# A nanobody at a helix of a polyketide cyclase/dehydrase

An arginine stands out from a largely nonpolar stretch of helix in the target, a polyketide cyclase/dehydrase from Halobacteriales. It offers a binder both a positive charge and a long side chain to lie against. The structures and binding changes described here all come from computation, not experiment.

Target sequence: MTLNPSETRIGELSFERTPDGPRLVVSREVDAAPAVVWNLLTDTHCWPEWGPSIVGVACEERFVRAGTRGHVRTVGGLELPFHVTECTDRRWTWRVAGVPATGHRVEPLREGCRVAFEVPPLAAAYTLVCWRALATIDQLARNA

Starting nanobody: EVQLVESGGGLVQAGGSLRLSCVASGITLKDSLLAWYRQPPGNERDWVATILEDDVLYADSVKGRFTVSRDNAKNTLYLQMNSLEPEDTATYYCWDLWNNIWGQGTLVTVSS

In silico complex, binder last:
């Protein structure tokens, strides 16, 4: 497990079993209320702000729930359909273009929360994107 | 018309070095999310490294031995592999994650 690019950033990478099977989990402690972070993760209007791979979202529902469908526009210019597969208390998952994609969760801590992305092992390269997203989520949550 | 083409693979003795290249056409690599993967014979593809702008992450198995770099003028991604071991034997692929394009692969064989 590597803390590149910065040893001063609070970031963790672990291998965990999830309801969807084994995943690489990239996480960060954030000094903000769990609800603030959860709103950032579920508010489709915020996805382009913290998601480095997303430049736009077309979705009738602003806040996702189980069964939400829409499209994301990627930085590569693709418009990909998405389908939210689970959205329970503080964890949501989706499929993008028919393929299982990231899981997203918020774990309350005594002070603040831990925010985590669950990455399918074949998509391990995406963990770099998740680290950047977590840093941005941290900044957005502290400024809220 | 979008292609990624790997090259530089070959047979090398343990302890040796190789530099792999991944040349892109039809897309610009400068701002893309790029990765190297490898597939050992009879196994699934394994992540090797990822680069985005100046940030690079490496799998633990290659850290300190492999270096990723990008030459934007040549639109080329490189993987410098040093201190090669027999377990590094694999077909190496580059992947542009944001455009979802894989190269065809280049075979690296490390003999003991």
């Amino acid at each position: 497990m590597t803390l590149n690019p910065s040893e001063t950033r609070i970031g963790e990478l672990s291998f965990e079993r999830t309801p969807d099977g084994p995943r690489l989990v990239v996480s960060r402690e954030v000094d903000a209320a769990p609800a603030v972070v959860w709103n950032l993760l579920t508010d489709t209007h915020c996805w382009p702000e913290w998601g480095p791979s997303i430049v736009g979202v077309a979705c009738e529902e602003r806040f996702v729930r189980a069964g939400t469908r829409g499209h994301v526009r990627t930085v590569g210019g693709l418009e990909l359909p998405f389908h939210v597969t689970e959205c329970t208390d503080r964890r949501w998952t989706w499929r993008v273009a028919g393929v299982p994609a990231t899981g997203h969760r918020v774990e309350p801590l005594r002070e603040g929360c831990r925010v985590a992305f669950e990455v399918p092992p074949l998509a391990a390269a995406y963990t770099l994107v998740c680290w950047r997203a977590l840093a941005t989520i941290d900044q957005l949550a502290r400024n809220a | 018309e979008v292609q990624l083409v790997e090259s530089g693979g070959g047979l090398v003795q343990a302890g040796g070095s190789l530099r792999l290249s991944c040349v892109a056409s039809g897309i610009t690599l400068k701002d893309s999310l790029l990765a190297w993967y490898r597939q050992p014979p009879g196994n699934e593809r394994d992540w090797v490294a990822t680069i985005l702008e100046d940030d690079v992450l490496y799998a633990d198995s290659v850290k300190g031995r492999f270096t990723v770099s990008r030459d934007n003028a040549k639109n080329t991604l490189y993987l410098q592999m040093n201190s090669l071991e027999p377990e590094d034997t694999a077909t190496y692929y580059c992947w542009d994650l944001w455009n979802n394009i894989w190269g065809q692969g280049t075979l690296v064989t490390v003999s003991s």

Both chains are numbered sequentially, with no antibody numbering scheme. The arginine is target R132, and nanobody CDR2 meets it through L52, E53 and D55. Along the same helix, nanobody T50 and L57 cover target L128, L33 touches V129, and framework residues Y37 and W47 gather around A125. Each mutant is made from, and compared with, the best design so far, called the parent.

## The helix face from A125 to R132

Predicted binding by the double mutant L33R/I51L trails the parent's by far. In the parent, L33 of CDR1 rests on target V129, while I51 of CDR2 only grazes L128. The mutant has no reliable bound model. A charged arginine may be ill suited to the valine surface, but the two substitutions cannot be judged separately.

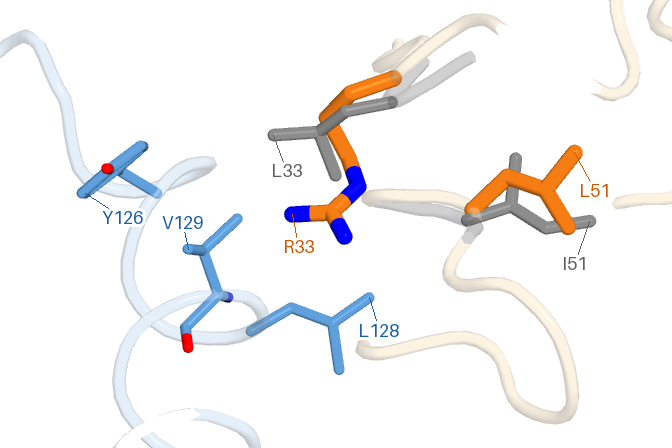
L33R and I51L laid onto the parent's pose near target L128 and V129, with old side chains gray, new ones orange and target residues blue. In every panel, a dashed line is a polar contact in that particular model; the description keeps to bonds found in a majority of the models.

For the mutant pairing A35Y in CDR1 with L52Q, computed binding is much weaker than the parent's. A35 hardly reaches target A125, whereas L52 lies against R132 and hydrogen-bonds to it through its backbone. Again no dependable pose emerges. Crowding by tyrosine and loss of leucine's nonpolar surface are both possible causes.

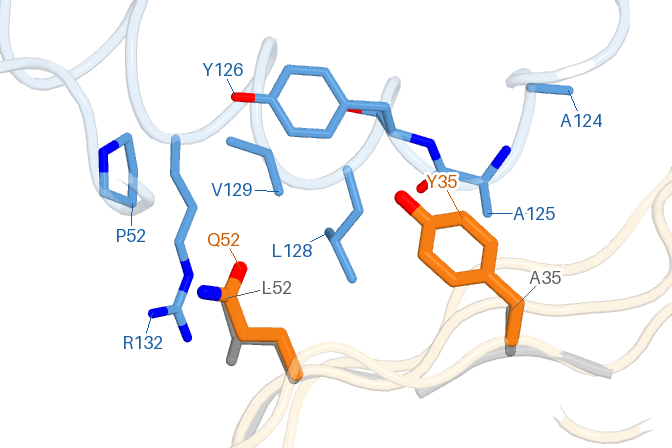
A35Y and L52Q laid onto the parent's pose near target A125 and R132.

Relative to the parent, E53W is predicted to bind far worse. The glutamate forms a salt bridge with target R132. Tryptophan can only lie against the arginine, and neighboring L52 loses its own packing there. The charge pair appears to be worth more than the added aromatic surface.

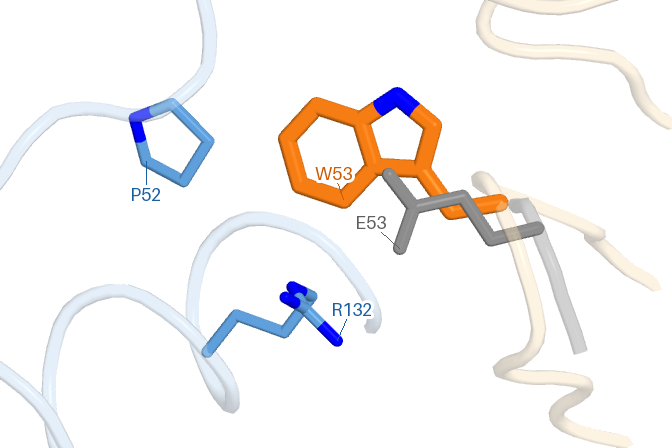
E53W beside target P52 and R132.

Following L97V in CDR3, the nanobody is predicted to bind more weakly. Leucine sits against target A125, which the shorter valine scarcely reaches. Nanobody W95 gains contact with that alanine, apparently without making up the loss. With so small a partner, the binder presumably has to supply the reach.

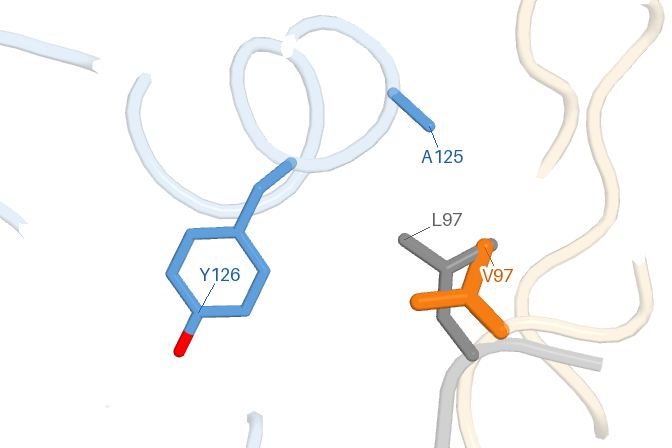
L97V beside target A125 and Y126.

Modelled binding by the I51V/L52W mutant surpasses the parent's, and it becomes the new parent. W52 keeps the backbone hydrogen bond and packing with target R132, and also spreads over target P52, L128 and V129. The pose shifts: V51 meets target L3 and framework S69 meets T2, while L33 slips off V129. The broad indole ring is a plausible source of the gain, though this pair does not isolate it.

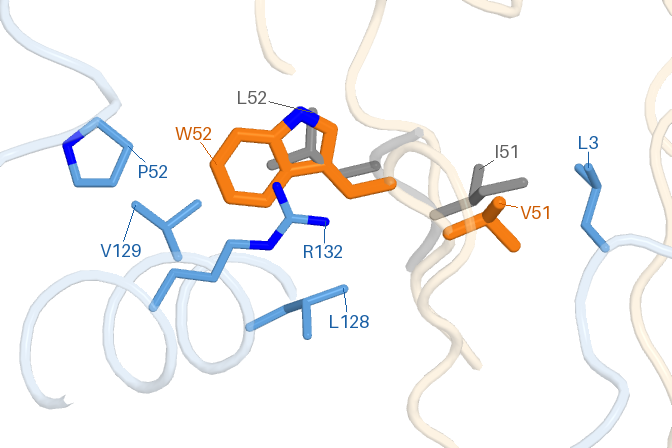
I51V and L52W among target L3, P52, L128, V129 and R132.

The T50W/V51A mutant has far weaker predicted binding than this parent. T50 hydrogen-bonds to the backbone of target A125 and fits against A125 and L128, while V51 touches L3. No convincing complex is found for the mutant. Tryptophan may be too large for the threonine's place, although trimming V51 could also contribute.

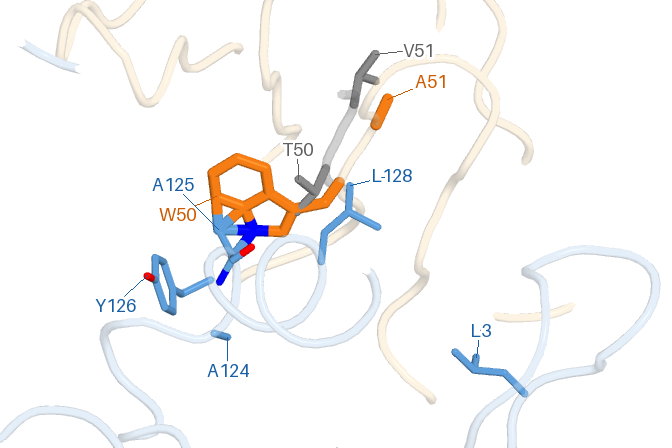
T50W and V51A near target L3, A125 and L128.

Compared with the parent, L33V is predicted to bind better, and it is carried forward. By now L33 only brushes target A125 and V129. Valine settles against V129, and W98 of CDR3 gains contact with the same residue, while S69 leaves T2. The shorter branched side chain seems to let the neighboring loops close around V129.

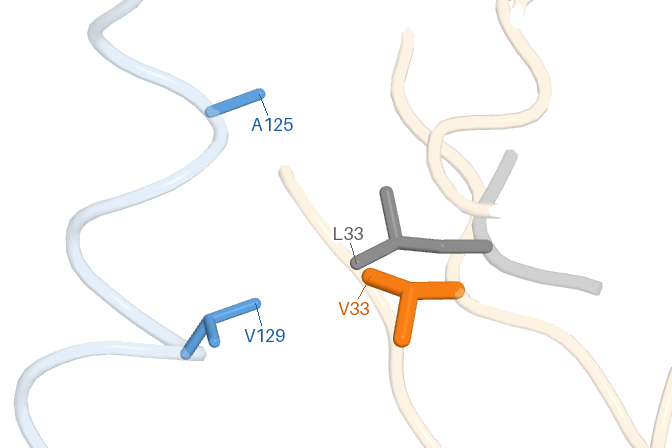
L33V beside target A125 and V129.

## Between target P52 and R132

With W52D, the nanobody is expected to bind more weakly. Aspartate keeps the backbone hydrogen bond to target R132, adds a salt bridge to it and touches L128, but gives up the tryptophan's contacts with target P52 and V129. With E53 and D55 already paired with the arginine, a third carboxylate may add less than the ring provides.

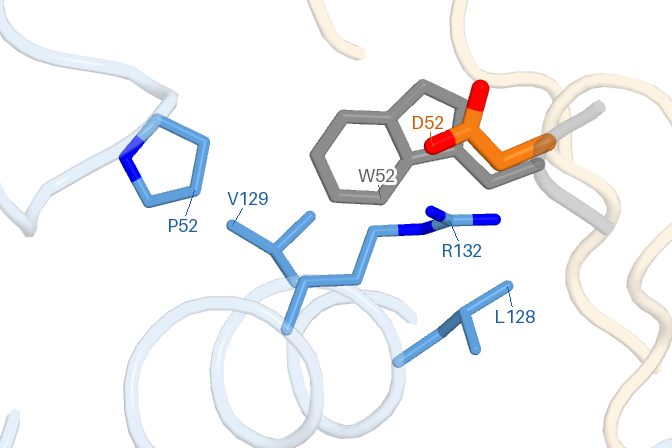
W52D among target P52, L128, V129 and R132.

Computed binding by the W52Q mutant also falls below the parent's. Glutamine hydrogen-bonds to target R132 and lies against it and L128, but it too leaves target P52 and V129. Both polar replacements lose the same contacts, suggesting that this position is valued for spanning the nonpolar surface beside the arginine.

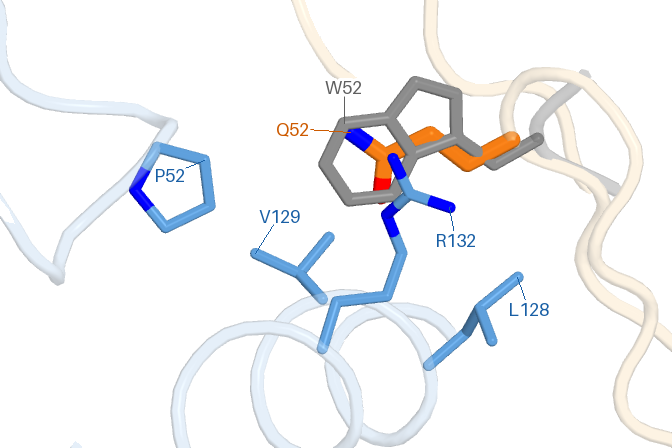
W52Q among target P52, L128, V129 and R132.

## CDR2 along L128 and the target's N-terminal segment

For Y58D, predicted binding is on par with the parent's, so Y58 stays. Neither tyrosine nor aspartate holds a steady contact with the target in this pose, which fits the indifference to so large a chemical change.

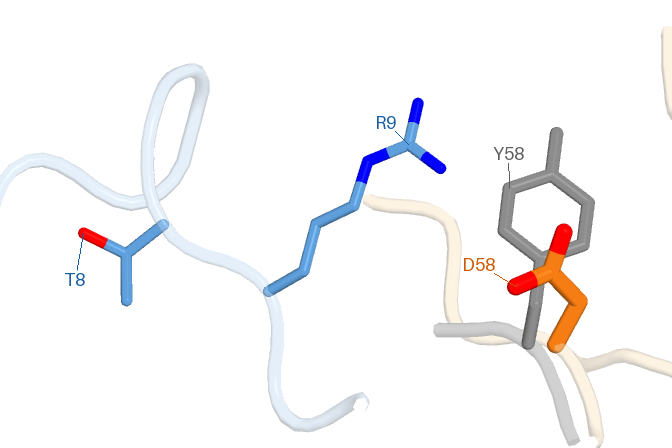
Y58D near target T8 and R9.

Relative to the parent, the reversion V51I is expected to bind about the same, and valine is retained. The pose moves, but either side chain just skims target L128. This supports the inference that L52W supplied most of the earlier gain from I51V/L52W.

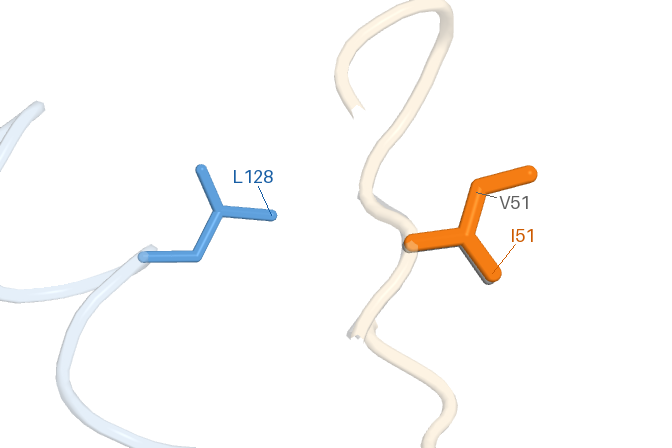
V51I beside target L128.

Following D55N, modelled binding is much weaker. D55 rests on target L128 and forms a salt bridge with R132, and the mutant yields no trustworthy pose. Asparagine has nearly the same size and shape as aspartate, so the missing negative charge is the likely cause.

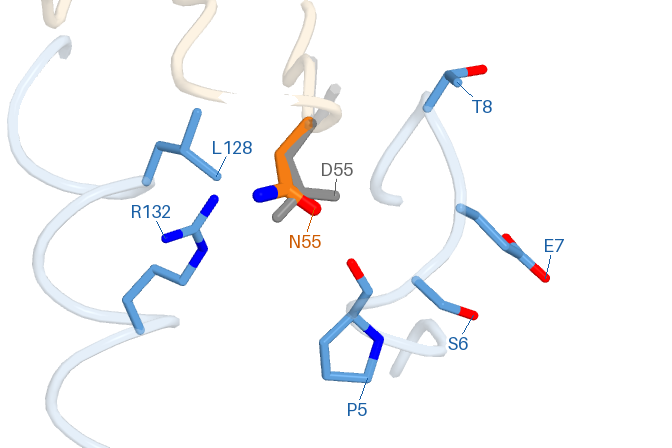
D55N laid onto the parent's pose near target L128 and R132.

Predicted binding by T50W, now made alone, lags far behind the parent's. The substitution removes the small hydroxyl-bearing side chain that bonds to the backbone of target A125 and nestles against L128, and no reliable complex results. It suffices for a large loss without V51A, probably because an indole cannot fit so close to the helix.

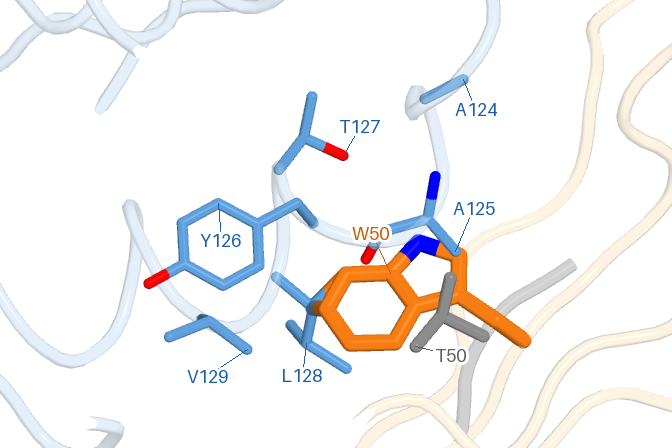
T50W against target A125, L128 and their helical neighbors.

The T50S mutant is computed to bind more weakly than the parent, though the loss is smaller than with tryptophan. Serine preserves the hydrogen bond to target A125 and the contact with L128, but no longer packs against A125. The pose shifts, bringing W47 to target M1. Threonine's methyl group thus appears to matter alongside its hydroxyl.

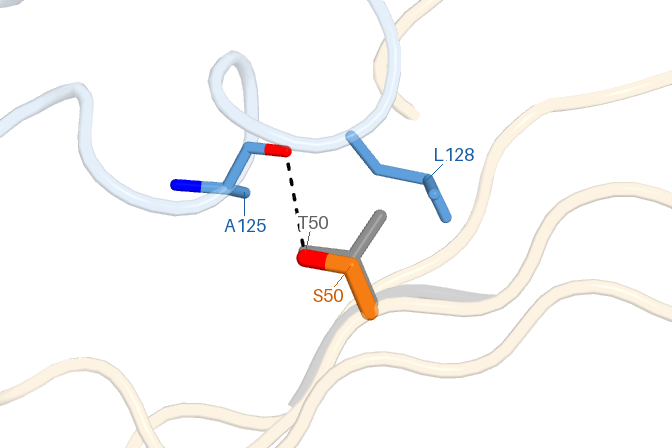
T50S beside target A125 and L128.

Against the parent, D54K is predicted to bind about equally, and it is not adopted. The pose changes, but neither residue keeps a steady target contact. Although it lies between E53 and D55, position 54 tolerates charge reversal, suggesting that the acids count through specific pairing more than through the loop's net charge.

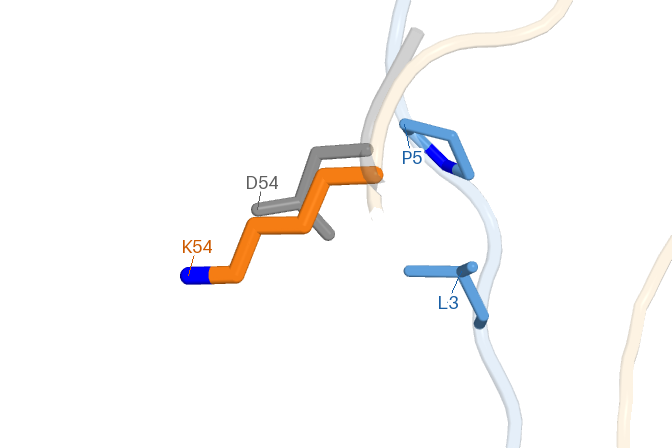
D54K near target L3 and P5.

After L57M, the nanobody is predicted to bind more strongly, and this mutant becomes the parent. Leucine touches target T127 and L128. Methionine keeps both and also reaches W131 on the helix and G11, E12 and L13 in the N-terminal segment. Nanobody D54 and V56 gain backbone-to-backbone hydrogen bonds with target R9 and G11 respectively, and Y58 meets I10. Y37 loses its hydrogen bonds to the backbone of target L122 and A124. The flexible, unbranched methionine seems to fit between the two target segments, letting CDR2 pair with the strand.

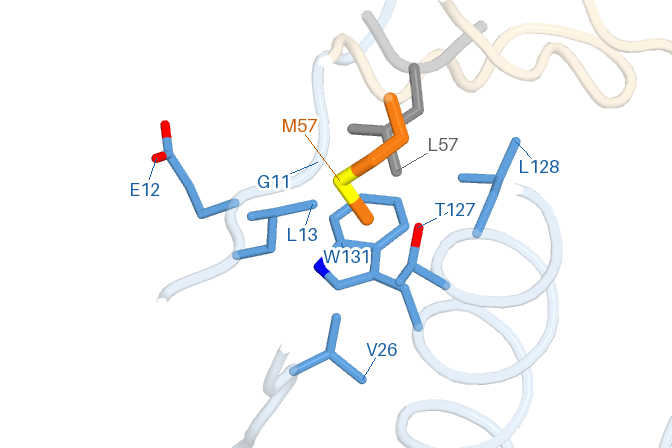
L57M among target G11, E12, L13, T127, L128 and W131.

Modelled binding by the M57Y mutant falls far short of the parent's. Of the methionine's partners, tyrosine keeps only target L13. Nanobody D54 loses its bond to R9, V56 leaves T8 and W47 leaves L13. The Y37 hydrogen bonds return but evidently do not compensate. A rigid ring with a polar tip appears unable to occupy the space that methionine fills.

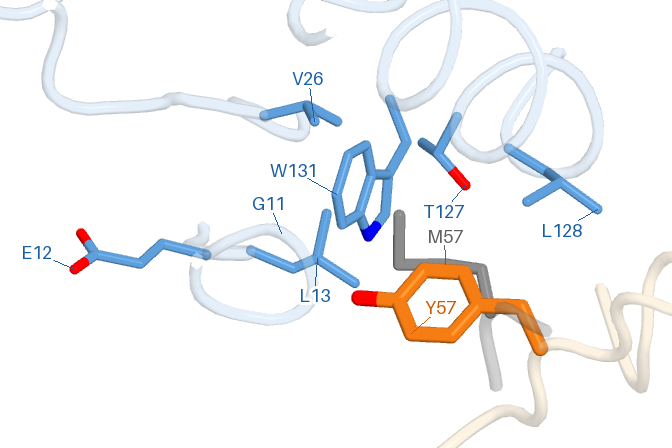
M57Y among target G11, E12, L13, T127, L128 and W131.

## What the site asks of a binder

The best design carries L33V, I51V, L52W and L57M. It is predicted to bind far better than the starting nanobody, with a confidently modelled interface.

Final nanobody: EVQLVESGGGLVQAGGSLRLSCVASGITLKDSVLAWYRQPPGNERDWVATVWEDDVMYADSVKGRFTVSRDNAKNTLYLQMNSLEPEDTATYYCWDLWNNIWGQGTLVTVSS

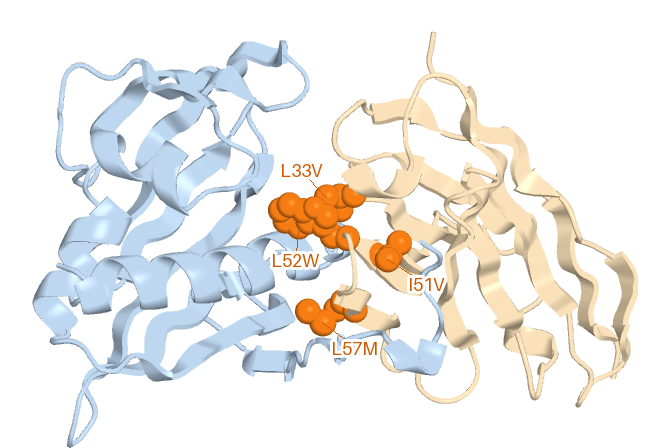
The final complex, with the target pale blue, the nanobody pale orange and side chains that differ from the start as orange spheres.

The predictions favor meeting target R132 with acids at nanobody positions 53 and 55, and with a broad tryptophan at 52 that also covers target P52. Along the helix they favor closely matched sizes: valine at 33 against V129, threonine at 50 for both its hydrogen bond to A125 and its methyl group, and leucine at 97 to reach A125. At 57 they favor flexible, nonpolar methionine, which links the helix to the N-terminal segment while the adjacent CDR2 backbone pairs with target R9 and G11.

They disfavor removing either salt bridge, placing aspartate or glutamine at 52, trimming the side chains at 50 or 97, and introducing aromatic rings at 50 or 57. Positions 51, 54 and 58 tolerate the single substitutions tried, although 54 and 58 were tested before L57M brought them against the target.